Editing an antibody Fv against a Roseobacteraceae thermonuclease family protein

The target is a thermonuclease family protein from Roseobacteraceae, possibly a single domain of it.

Target sequence: MVDGDTLWLGRIKVRLNGIDAPERGQPRFAAATRALRDVTRGQVVTRRLNGEKSYDRYIGSCFVGSVDVAAFVIASGNALDCARYSGGRYRSLETQEARRYITQAPYC

The starting Fv, with heavy chain (HC) and light chain (LC): VH: QVQLQQSDAELVKPGASVKISCKASGYTFTNYYMHWAKQKPEQGLEWIGYINPGNGKTKYNEKFKGKATLTADKSSSTAYMQLNSLTSEDSAVYFCKRSGSDHWGQGTTLTVSS VL: DIQMTQSPASLSVSVGETVTITCRASENIGYDLAWYQQKQGKSPQLLVYAADSLLDGVPSRFSGSGSGTQYSLKINSLQSEDFGSYYCQHEYSYPLTFGGGTRLEIK

Structure prediction before any mutation:
Amino acid sequence: MVDGDTLWLGRIKVRLNGIDAPERGQPRFAAATRALRDVTRGQVVTRRLNGEKSYDRYIGSCFVGSVDVAAFVIASGNALDCARYSGGRYRSLETQEARRYITQAPYC
Amino acid sequence: QVQLQQSDAELVKPGASVKISCKASGYTFTNYYMHWAKQKPEQGLEWIGYINPGNGKTKYNEKFKGKATLTADKSSSTAYMQLNSLTSEDSAVYFCKRSGSDHWGQGTTLTVSS
Amino acid sequence: DIQMTQSPASLSVSVGETVTITCRASENIGYDLAWYQQKQGKSPQLLVYAADSLLDGVPSRFSGSGSGTQYSLKINSLQSEDFGSYYCQHEYSYPLTFGGGTRLEIK
């Protein structure tokens, strides 16, 4: 695991598109990181990469079965929608707790 | 190779002001918050606040409101912290730290002496 | 504000010994706790984040544990480079606060 919106799949890092999890050093980083770890731990994770790469990461979506992992993390109160990249796709899943404690990244 | 280079040590008199700089390189300056912390000799660390360098918005630890003012200059990729109305209690090492990773400035020692 | 109570304040131990440092939070902070090492005259360096996750490059003799309000940093088989100061910090909400620190000295 890397953090609440980035994970290792084999030898590649995948950044989940359109989700904004707290960065290290900011409130709720640990909770977000654990939420992503818990939903993927011991599970088969399928990926749908969009062809973009950011530095050392591929950009895309990940699924456990039919569950969009990004949607799960947001709905559990551990990340926010990053509307610049999602077009608002996850906004309705945001919780009040997440909005209270999570400081959205400057690029969102 | 992210680097945060802070300004040199300062020796100042009580009542003065000082402005400590933190010059960033190796990343996109406006994509990450810049945090500041205070460490007194033989004491713990205190979080001062952060700045969003892209829009200038700040958040302060209540203990430092009125004492510290955080600013950023996008064109030089430099964050600043101004400390006002200095007293001996402000003598400390001050660090900048980028969000998202474990990158700290080297620290700036401030000595306030009568 | 959430207060972090760290103990012990100092510890004198020999190379090869095992050390445990603890932090208690005044409120439930879940897993939102980090451990830092600081050598004299240097900036802090992250060892453990998210209570129990080791930063890449940190020796496996370091481990973090705990949740809720009680946390520990354990150093197995101390090496000479492990002496210095250690701090916990919560990352649950603003303001971020640090424990008072533990000075680890060679006996």
């Amino acid at each position: 695991m890397v953090d609440g919106d980035t994970l290792w799949l084999g030898r590649i890092k995948v950044r989940l598109n359109g989700i904004d999890a707290p960065e290290r050093g900011q409130p709720r980083f640990a909770a977000a990181t654990r939420a992503l770890r818990d939903v993927t731990r011991g599970q088969v994770v399928t990926r749908r990469l969009n062809g973009e790469k950011s530095y050392d990461r591929y950009i895309g979506s990940c699924f456990v079965g039919s569950v969009d992992v990004a949607a799960f993390v947001i709905a559990s109160g551990n990340a926010l929608d990053c509307a610049r990249y999602s077009g608002g796709r996850y906004r309705s899943l945001e919780t009040q707790e997440a909005r209270r404690y999570i400081t959205q990244a400057p690029y969102c | 190779q992210v680097q945060l280079q802070q300004s040199d040590a300062e020796l100042v008199k009580p009542g003065a002001s000082v402005k400590i700089s933190c010059k960033a390189s190796g990343y996109t300056f406006t994509n990450y918050y810049m945090h500041w912390a205070k460490q007194k000799p033989e004491q713990g660390l205190e979080w001062i606040g952060y700045i969003n360098p892209g829009n200038g918005k700040t958040k302060y630890n209540e203990k430092f409101k009125g004492k510290a003012t955080l600013t950023a200059d996008k064109s030089s990729s430099t964050a600043y912290m101004q400390l006002n109305s200095l007293t001996s209690e402000d003598s400390a090492v001050y660090f900048c730290k980028r969000s998202g990773s474990d990158h700290w400035g080297q620290g700036t020692t401030l000595t306030v002496s009568s | 504000d959430i207060q972090m109570t760290q103990s012990p304040a100092s510890l004198s131990v020999s190379v090869g010994e095992t050390v445990t440092i603890t932090c208690r939070a005044s409120e439930n902070i879940g897993y939102d706790l980090a451990w830092y090492q600081q050598k004299q005259g240097k900036s802090p360096q992250l060892l453990v984040y998210a209570a129990d996750s080791l930063l890449d490059g940190v020796p496996s003799r370091f481990s973090g544990s705990g949740s809720g309000t009680q946390y520990s940093l354990k150093i197995n088989s101390l090496q000479s480079e492990d002496f210095g100061s250690y701090y916990c910090q919560h990352e649950y909400s603003y303001p971020l606060t640090f424990g008072g620190g533990t000075r680890l000295e060679i006996k």

The site on the target comprises a loop from Glu23 to Arg28, the helix that follows from Phe29, and a second stretch from Tyr101 to Tyr107. Numbering runs sequentially along each chain and follows no antibody scheme. All structures and binding changes here are computed, not measured. Each candidate is built on and compared with the incumbent, the best design so far.

The first candidate, HC G100R, comes out behind in the prediction. In CDR-H3, Gly100 makes a backbone-to-backbone hydrogen bond with the target's Arg24, whereas the arginine version cannot be placed reliably. A long cationic side chain may crowd that close approach or repel Arg24.

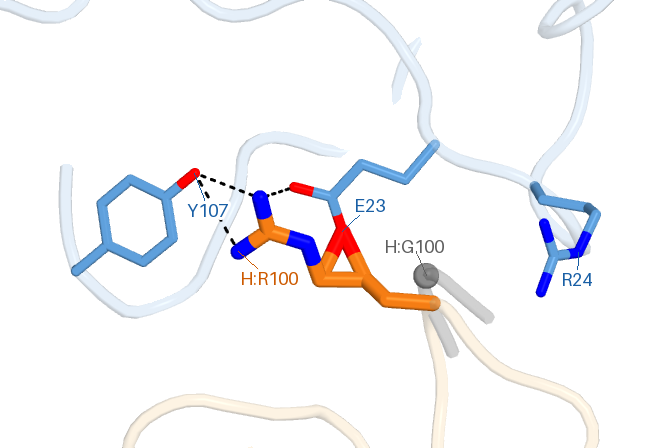
HC G100R near the target's Glu23, Arg24 and Tyr107, with the old side chain gray, the new one orange and target residues blue. Each close-up shows one of several predicted models, with close polar atoms joined by dashes; the text counts only contacts that most of the models share.

With LC E91K, predicted affinity falls. Glu91 in CDR-L3 rests against the target's Gly25 and pairs its backbone with that of Arg28. Lysine leaves the pose uncertain, perhaps because positive charge is unwelcome beside this arginine-bearing loop.

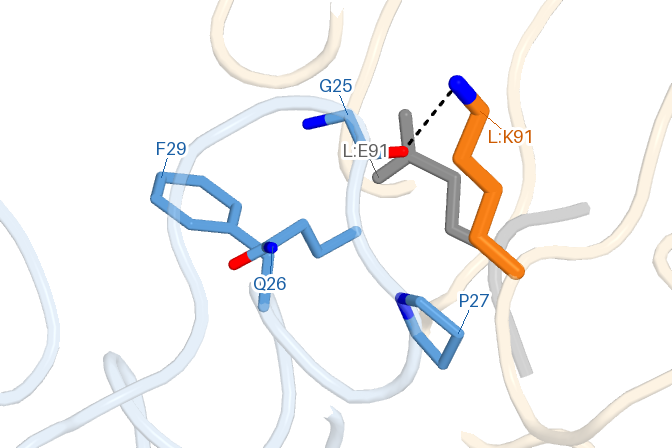
LC E91K beside target Gly25, Gln26, Pro27 and Phe29.

HC Y32H comes out ahead in the prediction and becomes the incumbent. This CDR-H1 tyrosine simply lies against the target's Glu23, while histidine hydrogen-bonds to it. The smaller ring probably presents a donor where the carboxylate can use it.

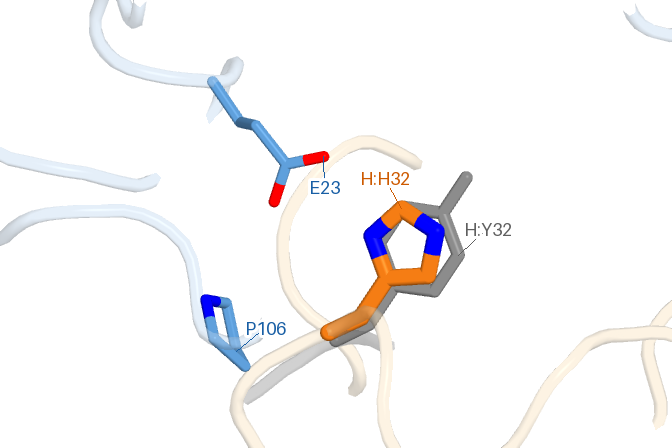
HC Y32H with target Glu23 and Pro106.

LC A50E is far less likely to bind, by the model. Ala50 in CDR-L2 meets the target's Ala30, and with glutamate no dependable pose emerges. A snug fit between small side chains would leave little room for a carboxylate.

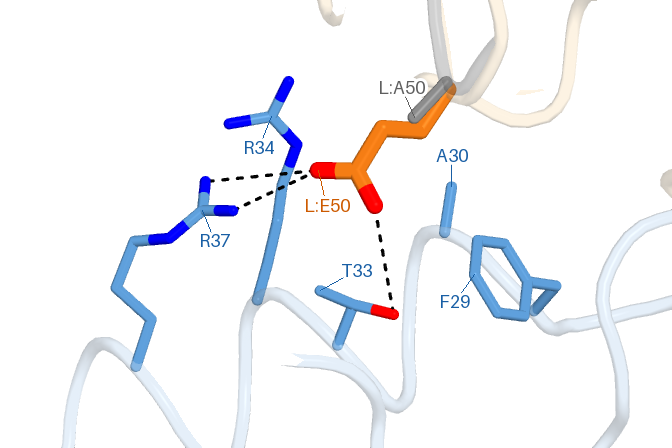
LC A50E facing target Phe29, Ala30, Thr33, Arg34 and Arg37.

LC D52V leaves predicted affinity about level, and the incumbent stays. Valine gives up the salt bridge between this CDR-L2 aspartate and target Arg34 and finds no lasting partner. LC Asp32 also loses its bridge to target Arg28, and HC Tyr50 its contact with Thr103. These interactions seem to contribute little on balance.

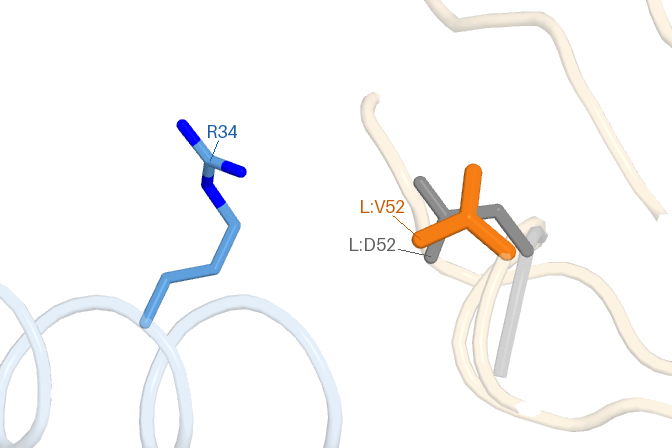
LC D52V next to target Arg34.

LC L55N likewise ties in the prediction and is set aside. At the end of CDR-L2, leucine only grazes the target's Arg24, whereas asparagine hydrogen-bonds to it. The salt bridge from LC Asp32 to target Arg28 disappears, which may offset the gain.

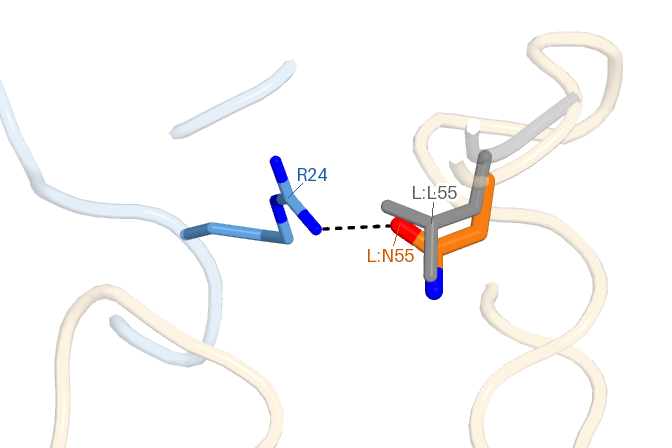
LC L55N alongside target Arg24.

Predicted affinity drops sharply with LC Y49R. This framework tyrosine lies against the target's Arg24 and Phe29, and its replacement has no trustworthy pose. An aromatic face suits both a guanidinium group and a phenyl ring, while arginine probably loses that fit and sets like charges together.

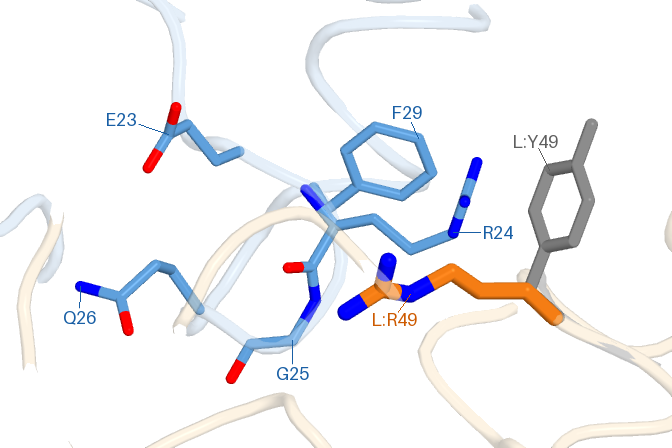
LC Y49R laid onto the earlier design's pose, with target Glu23, Arg24, Gly25, Gln26 and Phe29.

HC Y33S makes little difference to the prediction and is not kept. Tyr33 in CDR-H1 covers the target's Thr103 and Pro106 and hydrogen-bonds to the Gln104 backbone. Serine instead bonds to target Gln26, and LC Tyr94 picks up a hydrogen bond to Thr103. The new polar contacts apparently compensate for the ring.

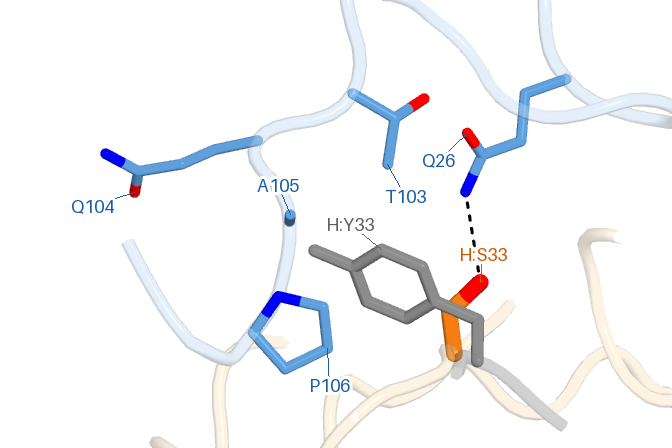
HC Y33S among target Gln26, Thr103, Gln104, Ala105 and Pro106.

LC A50V falls far behind in the prediction. Alanine's contact with target Ala30 gives way to an unresolved pose, as it does with glutamate. Since valine is uncharged and only modestly larger, size is the likelier common problem.

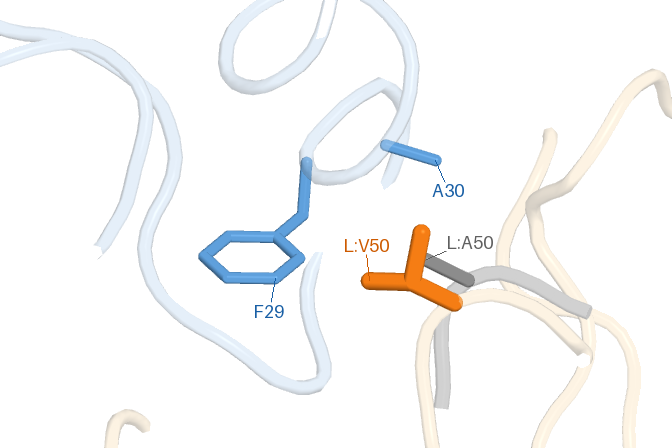
LC A50V opposite target Phe29 and Ala30.

LC E91F is expected to help, and it joins HC Y32H in the incumbent. Phenylalanine retains the contact with target Gly25 and the backbone bond to Arg28. HC Ser99 now nestles against target Glu23, and LC Asp32 leans on Arg28 and bonds to the Phe29 backbone, though HC Tyr50 slips off Thr103. With lysine also trailing glutamate, the inference is that an uncharged ring covers the exposed glycine better than either charge does.

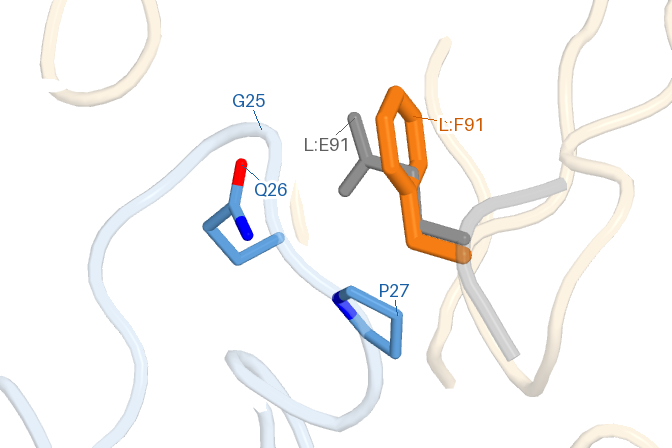
LC E91F by target Gly25, Gln26 and Pro27.

HC N52L is expected to hurt. Both side chains at this CDR-H2 position touch the target's Pro106, but with leucine HC Tyr33 loses Pro106, LC Tyr92 loses Tyr101, and LC Tyr94 loses its hydrogen bond to Thr103. Leucine may be displacing this whole stretch of the target slightly.

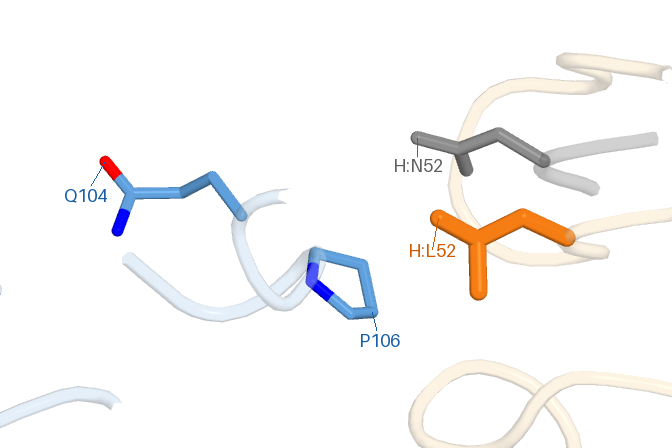
HC N52L near target Gln104 and Pro106.

The prediction hardly moves for HC Y50W, so tyrosine stays. The larger ring turns a glancing CDR-H2 contact with target Thr103 into proper packing, but LC Tyr94 gives up a hydrogen bond to target Gln26. The changes plausibly cancel.

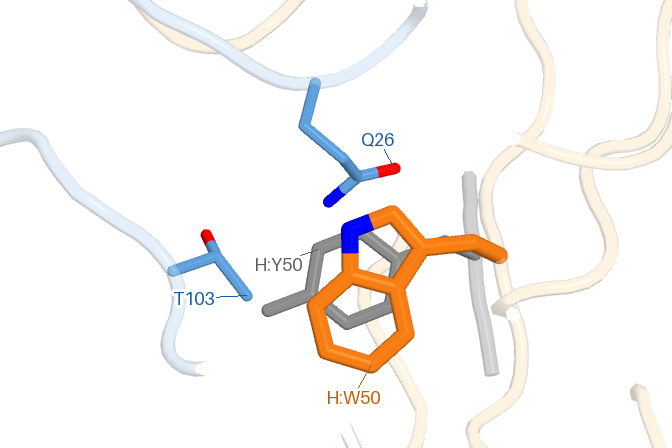
HC Y50W with target Gln26 and Thr103.

Predicted affinity rises with LC D32E, which is carried forward. The CDR-L1 aspartate sits against target Arg28 and Ala30 and bonds to the backbone of Phe29 and Ala30. Glutamate keeps all this and reaches the Ala31 backbone too, while HC Tyr50 regains Thr103. A helix's first turn has free amide NH groups that attract negative charge, and the longer side chain probably caps them more fully.

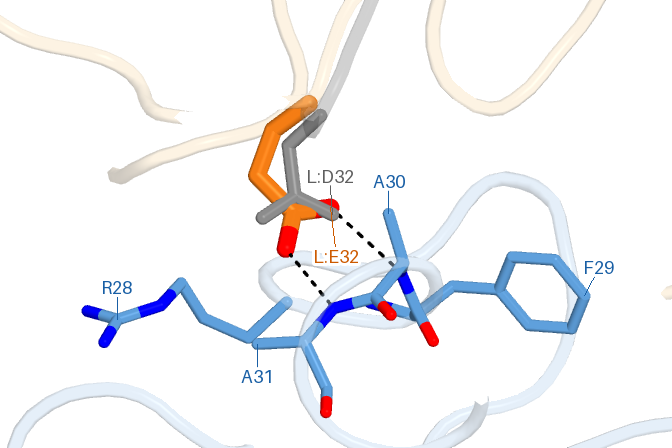
LC D32E at target Arg28, Phe29, Ala30 and Ala31.

LC E32N is expected to hurt badly. Where glutamate bonds along the start of the target helix, asparagine yields no convincing pose. It is about the size of the workable aspartate, which points to the missing carboxylate as the cause.

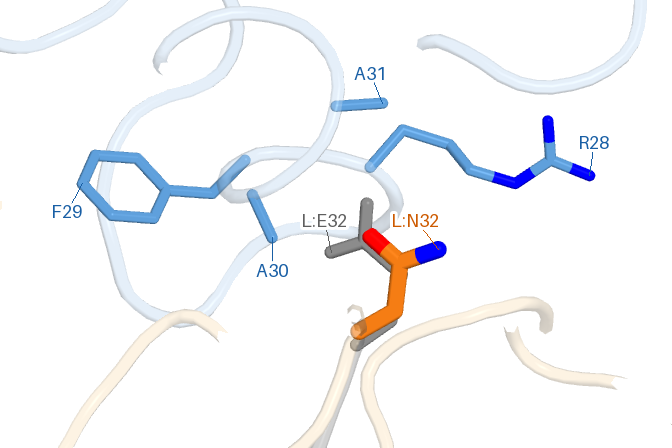
LC E32N beside target Arg28, Phe29, Ala30 and Ala31.

By the model, HC N31R is about as likely to bind as the incumbent, which stands. Either residue at this CDR-H1 position lies against the target's Tyr107, and the added length and charge bring no new partner.

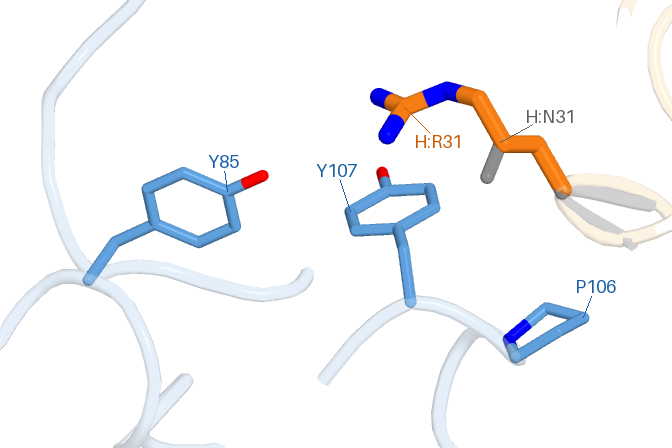
HC N31R near target Tyr85, Pro106 and Tyr107.

LC S93Q is also neutral in the prediction and is not adopted. Glutamine touches the target's Tyr101 from CDR-L3 just as serine does, suggesting spare room with little to gain from filling it.

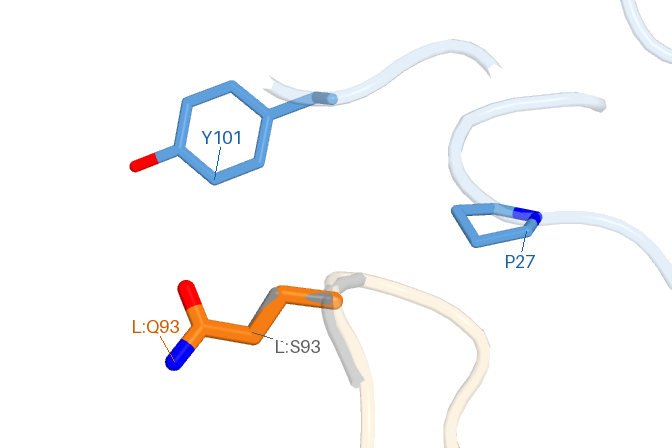
LC S93Q with target Pro27 and Tyr101.

LC E32Y comes out far behind in the prediction. Glutamate's bonds to the target's helix backbone are replaced by no settled arrangement. Tyrosine, like asparagine, lacks the negative charge, and its bulk may compound the loss.

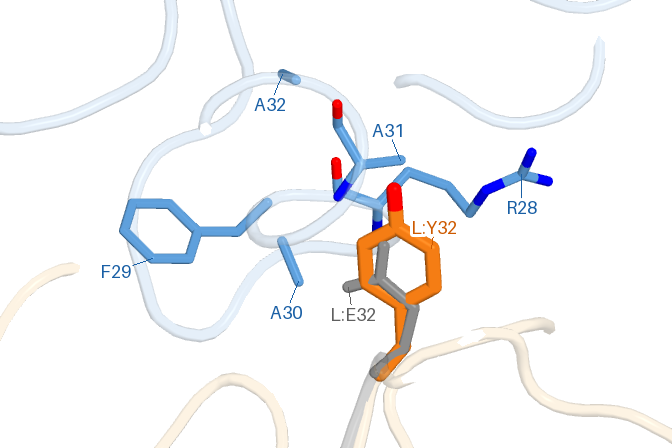
LC E32Y laid onto the earlier design's pose, with target Arg28, Phe29, Ala30, Ala31 and Ala32.

HC S99R is less likely to bind, by the model. Ser99 in CDR-H3 hydrogen-bonds to target Glu23 and fits against it and Gln26. Arginine forms a salt bridge with Glu23, but the Gln26 contact goes, as does that of HC Tyr33. The charge pair apparently does not repay the disturbed packing.

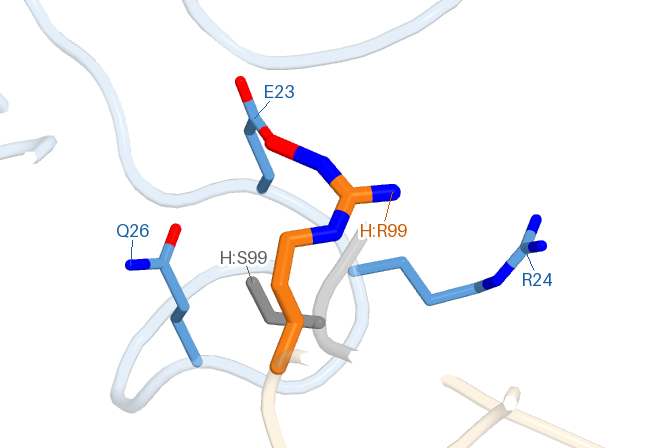
HC S99R among target Glu23, Arg24 and Gln26.

The best design overall carries HC Y32H and LC D32E/E91F. It comes out far ahead of the start in the prediction, with a confidently modelled interface.

Its sequence: VH: QVQLQQSDAELVKPGASVKISCKASGYTFTNHYMHWAKQKPEQGLEWIGYINPGNGKTKYNEKFKGKATLTADKSSSTAYMQLNSLTSEDSAVYFCKRSGSDHWGQGTTLTVSS VL: DIQMTQSPASLSVSVGETVTITCRASENIGYELAWYQQKQGKSPQLLVYAADSLLDGVPSRFSGSGSGTQYSLKINSLQSEDFGSYYCQHFYSYPLTFGGGTRLEIK

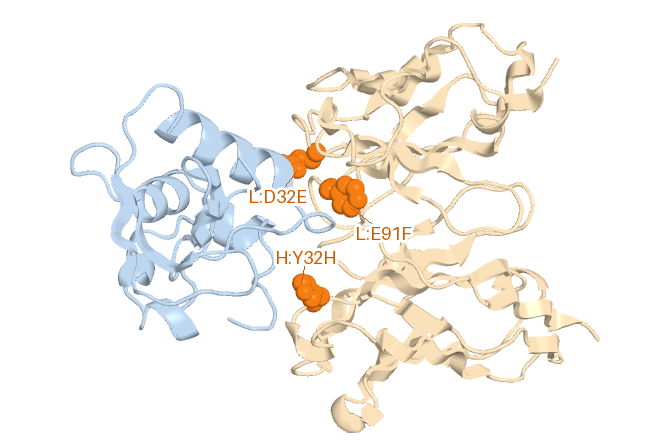
The whole final complex, with the target pale blue, the binder pale orange and side chains that differ from the start as orange spheres.

The predictions favor a binder fitted closely to the target's Glu23 to Arg28 loop and the helix after it. They call for a carboxylate at LC position 32, preferably glutamate, to meet the backbone of target Phe29, Ala30 and Ala31. They favor aromatic rings at LC Phe91, over target Gly25, and LC Tyr49, against Arg24 and Phe29. Target Glu23 is best served by compact hydrogen-bonding partners, HC His32 and Ser99. LC Ala50, facing target Ala30, and HC Gly100, at the Arg24 backbone, appear to need to stay small.

Along the target's Tyr101 to Tyr107 stretch the model is more tolerant, accepting the alternatives tried at HC positions 31, 33 and 50 and LC position 93, though it prefers asparagine to leucine at HC position 52. The predictions argue against enlarging LC Ala50, removing the acid at LC position 32, or bringing arginine or lysine up to the Glu23 to Arg28 loop, even where a salt bridge can form.